The starting design was a 78-residue minibinder modelled against DNA-damage-inducible protein D from the Terrabacteria group, represented here by a sequence that may be a single domain. All structures and outcomes below are predictions, and none was measured experimentally.

Target sequence: MRKGLYGGLGVKQIHERKGLKKNQQILDHMGSTELAANLFRATQTEEKLNRENIQGKENAGRTHYEVGAKVRQTIADFWGTMPENLPTPDKSVKQIEKEEKKRIGRGSSKPFS

Starting binder sequence: SKEERREAFRDRVAELAKGGKKNEKAIIELLKEGSDEDLLTIPFDDPRSPYFFRALLIVADSPEGRAVLEKRLRRILQ

Computed backbone of the complex, before any changes:
Amino acid sequence: MRKGLYGGLGVKQIHERKGLKKNQQILDHMGSTELAANLFRATQTEEKLNRENIQGKENAGRTHYEVGAKVRQTIADFWGTMPENLPTPDKSVKQIEKEEKKRIGRGSSKPFS
Amino acid sequence: SKEERREAFRDRVAELAKGGKKNEKAIIELLKEGSDEDLLTIPFDDPRSPYFFRALLIVADSPEGRAVLEKRLRRILQ
Repeated sequence: MRKGLYGGLGVKQIHERKGLKKNQQILDHMGSTELAANLFRATQTEEKLNRENIQGKENAGRTHYEVGAKVRQTIADFWGTMPENLPTPDKSVKQIEKEEKKRIGRGSSKPFS
Repeated sequence: SKEERREAFRDRVAELAKGGKKNEKAIIELLKEGSDEDLLTIPFDDPRSPYFFRALLIVADSPEGRAVLEKRLRRILQ
């Protein structure tokens, strides 16, 4: 699934690495660069599956792995920081909004700098 | 035709990406209007493929762009 992109880490390891609760989804807690890389991987895998008429769950899984590994190499060439080492946001957008409301009341926010 | 639509999408996303961040809004609109088929048209080895990746990176930094990327990713993964 995502193992090729994340250097062999599976869903469980990524979830643990991000410190997520059982009901929290990895996709909801990706940083911006990480999200873009995952979408690129997903679109490139589907394109290859379609173009080469790759069928079967095992073959699809292998294709996801192969494309993920190629995308990982592209990331290494671009900025060097692998997806599993990119920062996970300290707080979700929802948590940030909750804390802002608590501190200030409604309708105002404190800029982070 | 289908092939003409594929080539048009490939060219348009690459051209917008070459303009960089100034084209962020245009890239967001392209991605919002694109079919799932459009997003799946660029083979990895196509010279425009790195620009497609760059386009995704450009729009991921804004809340609107990020929302579009999340929506498209969820649709592909379902």

The binder lay across a largely helical surface. Its fourth helix set F52, F53, L56 and L57 against a hydrophobic patch that included target A36, F40, I75 and F78. Its fifth helix ran along target L27, L35 and L39, with binder R66 hydrogen-bonded to the backbone of target M30. The end of the third helix and the following loop met target T43, Q44, E46 and E47. Each trial was compared with the reference, the best design up to that point.

## Trial 1: P43G+F53R

P43G+F53R ranked far worse than the starting design. Binder loop residue P43 had rested on target E47, and F53 had reached from the fourth helix to target A37, F40, V71, T74, I75, F78 and W79. The variant could not be placed confidently on the target. A charge in that nonpolar pocket was plausibly costly, and glycine may have loosened the loop, but the two effects could not be separated.

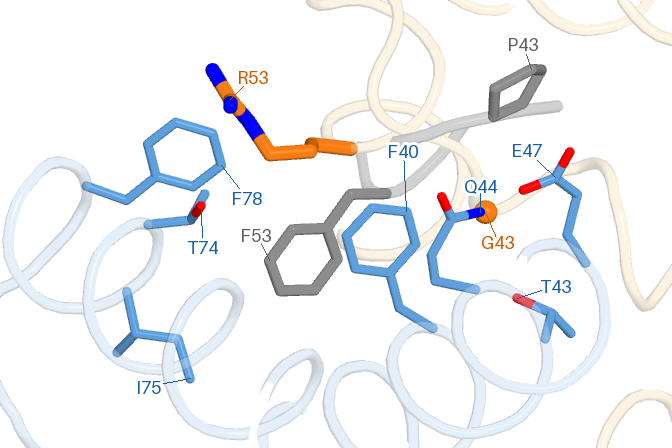
P43G+F53R laid onto the earlier design's pose near target F40, E47, I75 and F78, with old side chains gray, new ones orange and target residues blue. Here and below, any dashes link polar atoms that lie close in one sampled model; the text goes by what most predictions agree on, which may be fewer bonds.

## Trial 2: L40T+E70Y

L40T+E70Y was computed to be favorable and became the reference. In the binder's third helix, threonine kept the leucine's contacts with target T43 and E46. In the fifth, E70 had lain against target L27 and L35, whereas tyrosine met L27, D28, V93 and K94 and hydrogen-bonded to D28. Binder R74 lost its salt bridge to D28. Removing a negative charge near that aspartate may have helped, although neither edit could be credited alone.

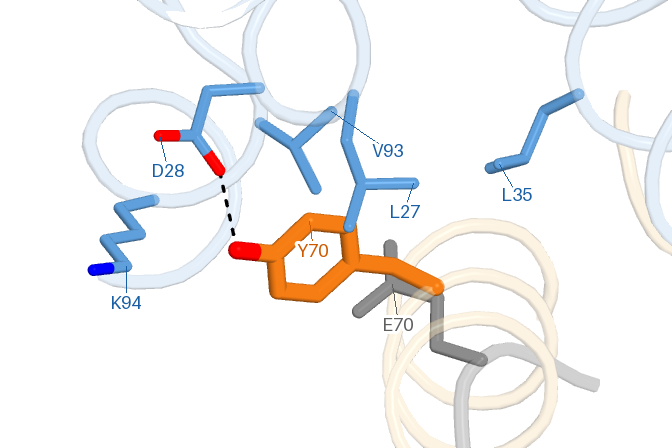
E70Y beside target L27, D28, L35, V93 and K94.

## Trial 3: T41S

T41S left the ranking essentially unchanged and was not kept. Threonine and serine in this binder loop position both only grazed target E47, so the lost methyl group apparently did little at the interface.

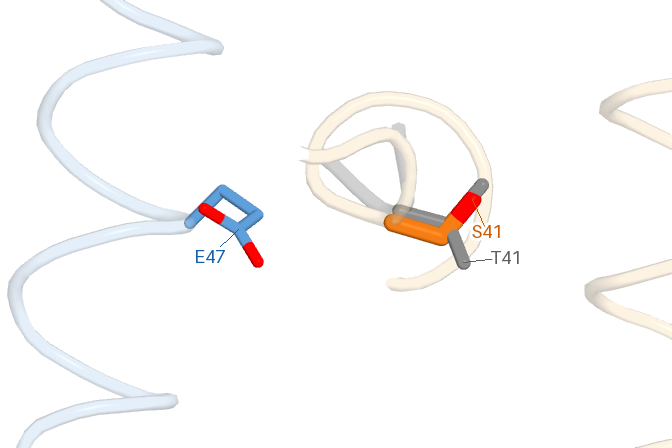
T41S beside target E47.

## Trial 4: I42T

I42T ranked level with the reference, which stayed in place. This binder loop residue hydrogen-bonded to target Q44 through its backbone both before and after, which probably explains why a more polar side chain was tolerated.

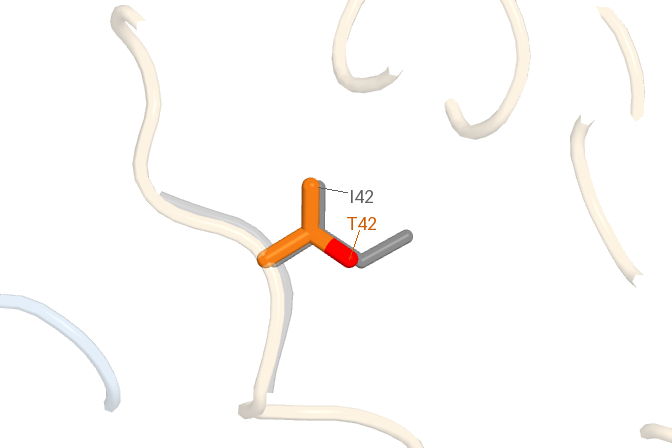
I42T, with no target residue near enough to be drawn.

## Trial 5: R54H

R54H made no appreciable difference and was set aside. Arginine in the binder's fourth helix had leaned on target F78, while histidine found no consistent partner. That contact therefore seemed dispensable.

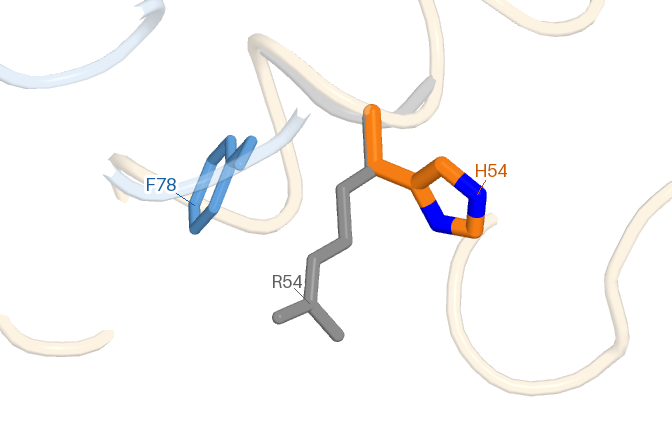
R54H near target F78.

## Trial 6: R54I+P63W

With R54I+P63W the ranking again held steady, and neither edit was retained. Isoleucine, like histidine, gave up target F78. In the binder's fifth helix, P63 had touched target E100, and tryptophan extended this to E97, K101 and I104. The added surface, much of it against charged side chains, brought the pair no net benefit.

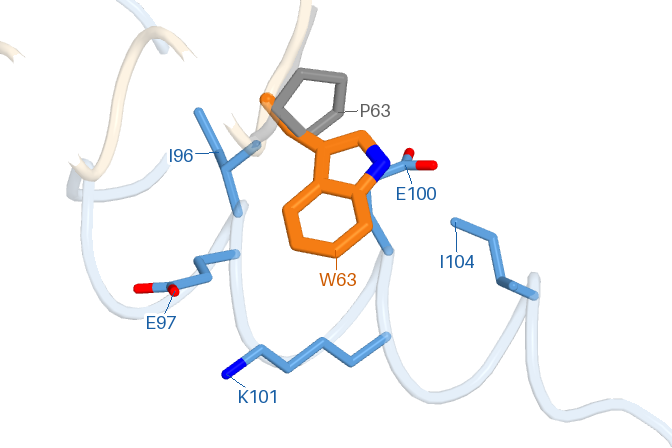
P63W among target I96, E97, E100, K101 and I104.

## Trial 7: A60R

A60R ranked better and was carried forward. Like alanine, arginine in the binder's fourth helix lay against target S32 and hydrogen-bonded to it through the backbone. The differences appeared elsewhere: binder R66 gained contacts with target S32 and P89 and a hydrogen bond to the K91 backbone, while binder F53 lost target W79 and binder L69 lost target L39. The benefit may thus have come indirectly, from a small adjustment in how the binder sat.

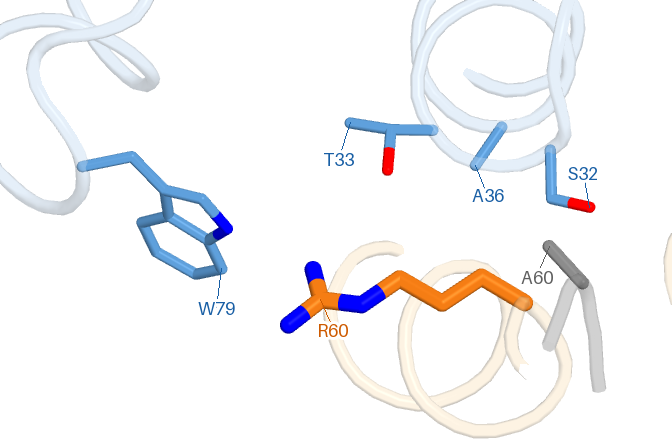
A60R near target S32, T33, A36 and W79.

## Trial 8: R66E+L73I

R66E+L73I was computed to be strongly unfavorable and was discarded. Both sites lay in the binder's fifth helix, where R66 had hydrogen-bonded to the backbones of target M30 and K91, and L73 had nestled against target L27, N38 and L39. The prediction gave no reliable binding arrangement for the variant. Glutamate cannot donate hydrogen bonds to backbone carbonyls as arginine does, which suggests one cause, but isoleucine's different branching may also have contributed.

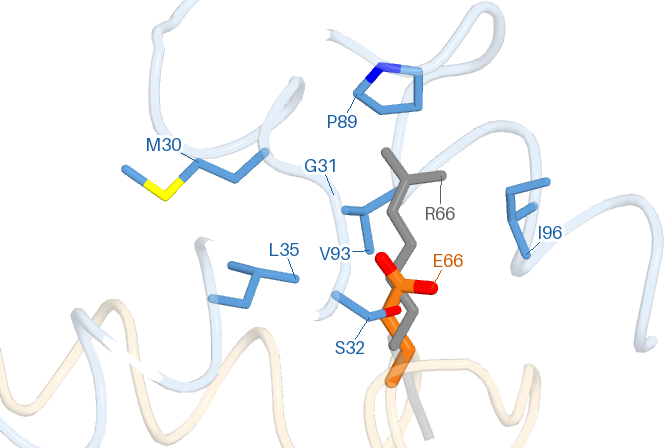
R66E laid onto the earlier design's pose near target M30, G31, S32, L35, P89 and V93.

## Trial 9: F53K

F53K ranked worse, so the phenylalanine stayed. Lysine still touched target F40 and T74, hydrogen-bonded to the latter and reached F78 and W79, but it lost A37, V71 and I75. A new polar bond apparently could not replace an aromatic ring filling the hydrophobic pocket. This agreed with the first trial, which had also put a positive charge at this binder position.

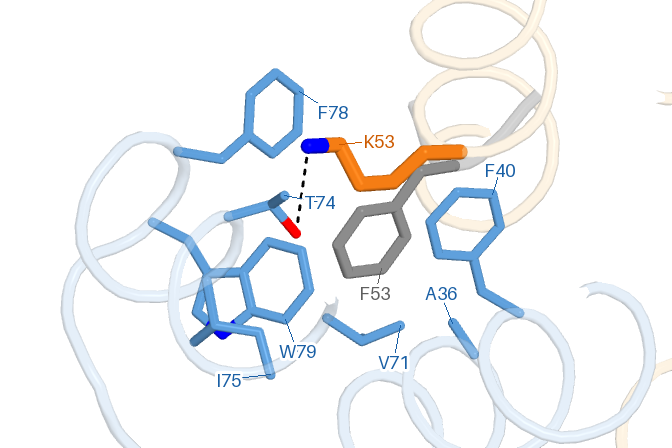
F53K among target F40, V71, T74, I75, F78 and W79.

## Trial 10: Y70A

Y70A ranked better and gave a new reference. Alanine kept the tyrosine's contacts with target L35 and V93 but gave up L27 and the hydrogen bond to D28. Binder R74 now formed salt bridges with target D28 and E97, and binder F53 regained target F78. A small, uncharged side chain may have let the fifth helix settle more comfortably, and the tyrosine's hydrogen bond was evidently not required.

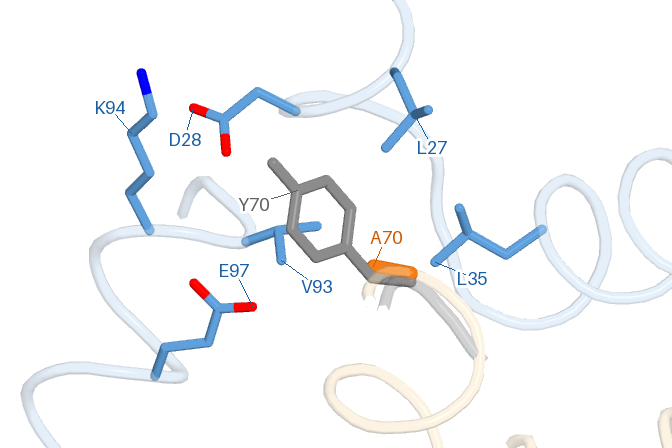
Y70A near target L27, D28, L35, V93 and E97.

## Trial 11: L39E+F44Y

L39E+F44Y was computed to be unfavorable and was dropped. Binder L39, in the third helix, had only brushed target T43, and glutamate made no lasting contact. At binder loop position 44, tyrosine kept the backbone hydrogen bond to target Q44 and the contact with K70, but no longer packed against F40 or Q44. Binder T40 also lost target T43 and E46. Either edit could have unsettled this end of the interface.

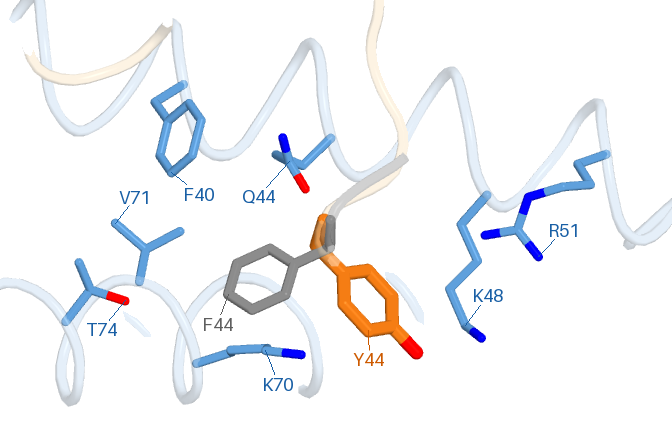
F44Y near target F40, Q44 and K70.

## Trial 12: L39R

L39R on its own ranked far worse and was not adopted. Arginine found no stable partner on the target, and binder T40 again lost target T43 and E46. The leucine's own slight contact could hardly explain so large a penalty. Because both charged replacements accompanied the same loss next door, binder L39 may have served to hold the third helix in position.

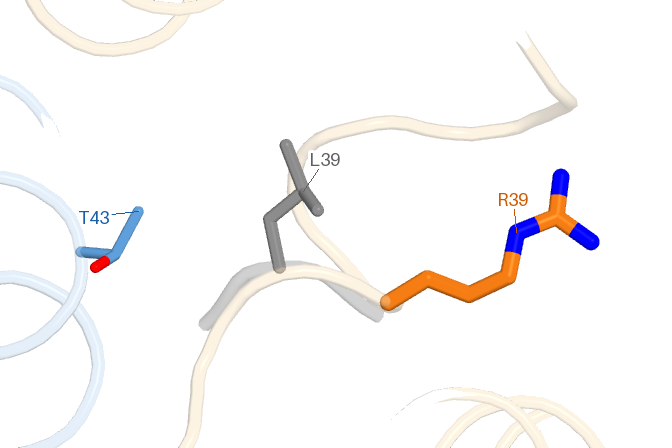
L39R near target T43.

## Trial 13: E64Y

E64Y was computed to be neutral, leaving the reference as it was. Glutamate in the binder's fifth helix had scarcely reached target E100, whereas tyrosine lay against both E100 and F112. As with tryptophan at the neighboring position, extra contact at this edge did not improve the ranking.

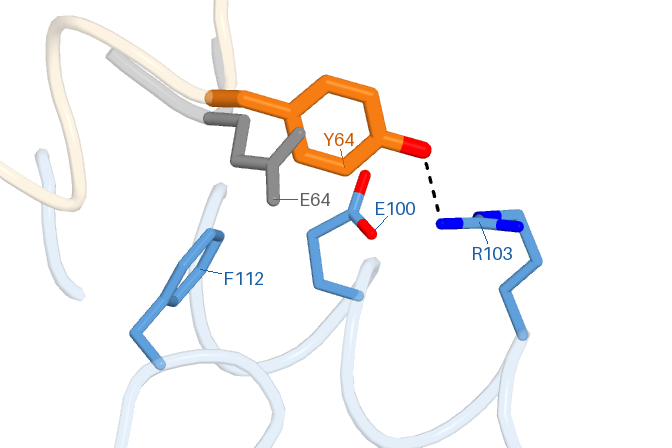
E64Y near target E100, R103 and F112.

## Trial 14: R74Y

R74Y ranked about the same and was not kept. Arginine in the binder's fifth helix had rested on target L27 and formed salt bridges with D28 and E97, while tyrosine merely skimmed L27. Those bridges therefore seemed to contribute little, and were unlikely by themselves to explain the gain from Y70A.

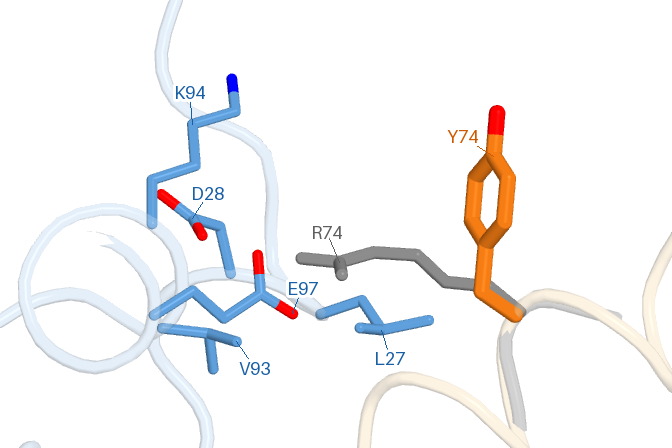
R74Y near target L27, D28 and E97.

## Trial 15: A67P

A67P had no clear effect on the ranking, and alanine was retained. It had lain at the fringe of target I96 and E97, and proline packed more definitely on I96. Proline often disrupts helices, but its place early in the binder's fifth helix may have limited the cost.

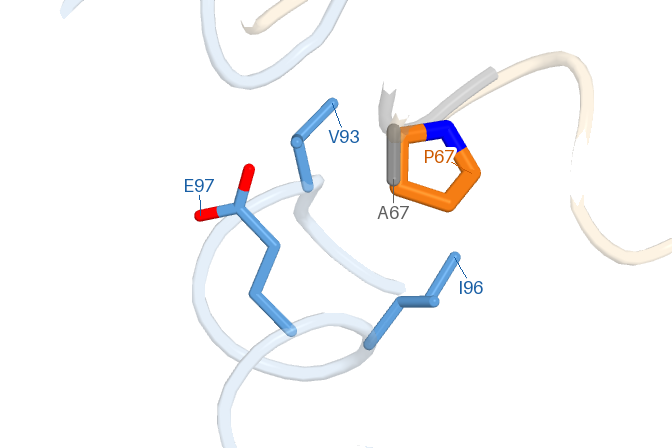
A67P near target V93, I96 and E97.

## Trial 16: R74K

R74K was computed to be neither favorable nor unfavorable and was not taken up. Lysine preserved the contact with target L27 and the salt bridge to E97 but lost the bridge to D28. Together with R74Y, this suggested a permissive binder position.

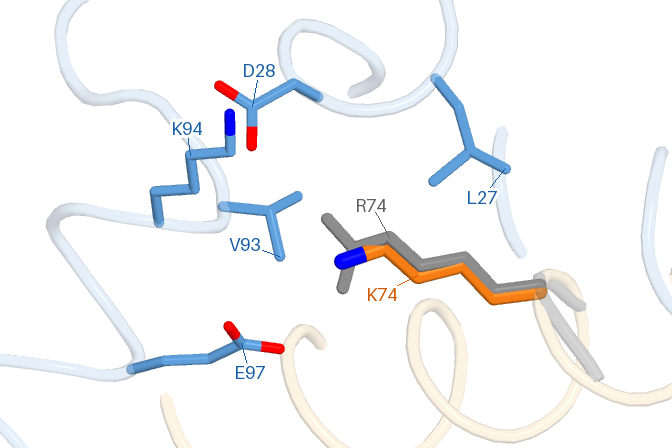
R74K near target L27, D28 and E97.

## The resulting design

The best design overall came from trial 10 and carried L40T+A60R+E70A relative to the start. It ranked far better than the starting design, and its interface was predicted with confidence.

Final binder sequence: SKEERREAFRDRVAELAKGGKKNEKAIIELLKEGSDEDLTTIPFDDPRSPYFFRALLIVRDSPEGRAVLAKRLRRILQ

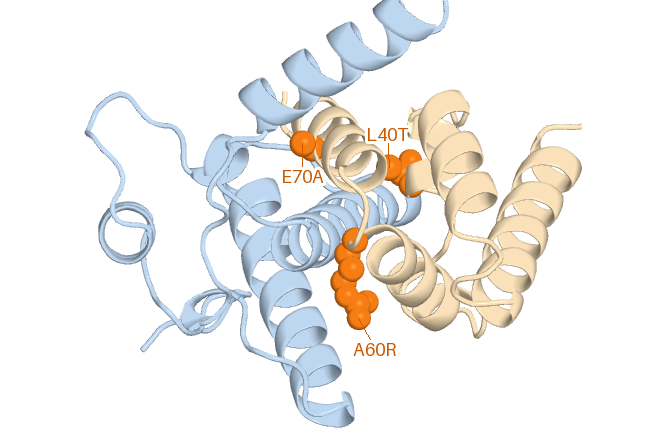
The final complex, with the target pale blue, the binder pale orange and the side chains that differ from the start shown as orange spheres.

The predictions favored a hydrophobic center, with binder F53 in the pocket around target F40, V71 and I75, flanked by binder F52, L56 and L57, which were not varied. They also favored arginine at binder position 60 and a small side chain at 70, and accommodated threonine at 40. Binder R66, bonded to the target backbone, and L73, against target L27 and L39, appeared worth preserving, as did P43 and F44 in the loop, although each was changed only alongside another edit.

Binder positions 41, 42, 54, 63, 64, 67 and 74 tolerated the substitutions tried, but neither added bulk nor salt bridges there showed a clear computed advantage. The predictions argued most directly against putting a positive charge in place of binder F53 or L39, even though the latter hardly contacted the target.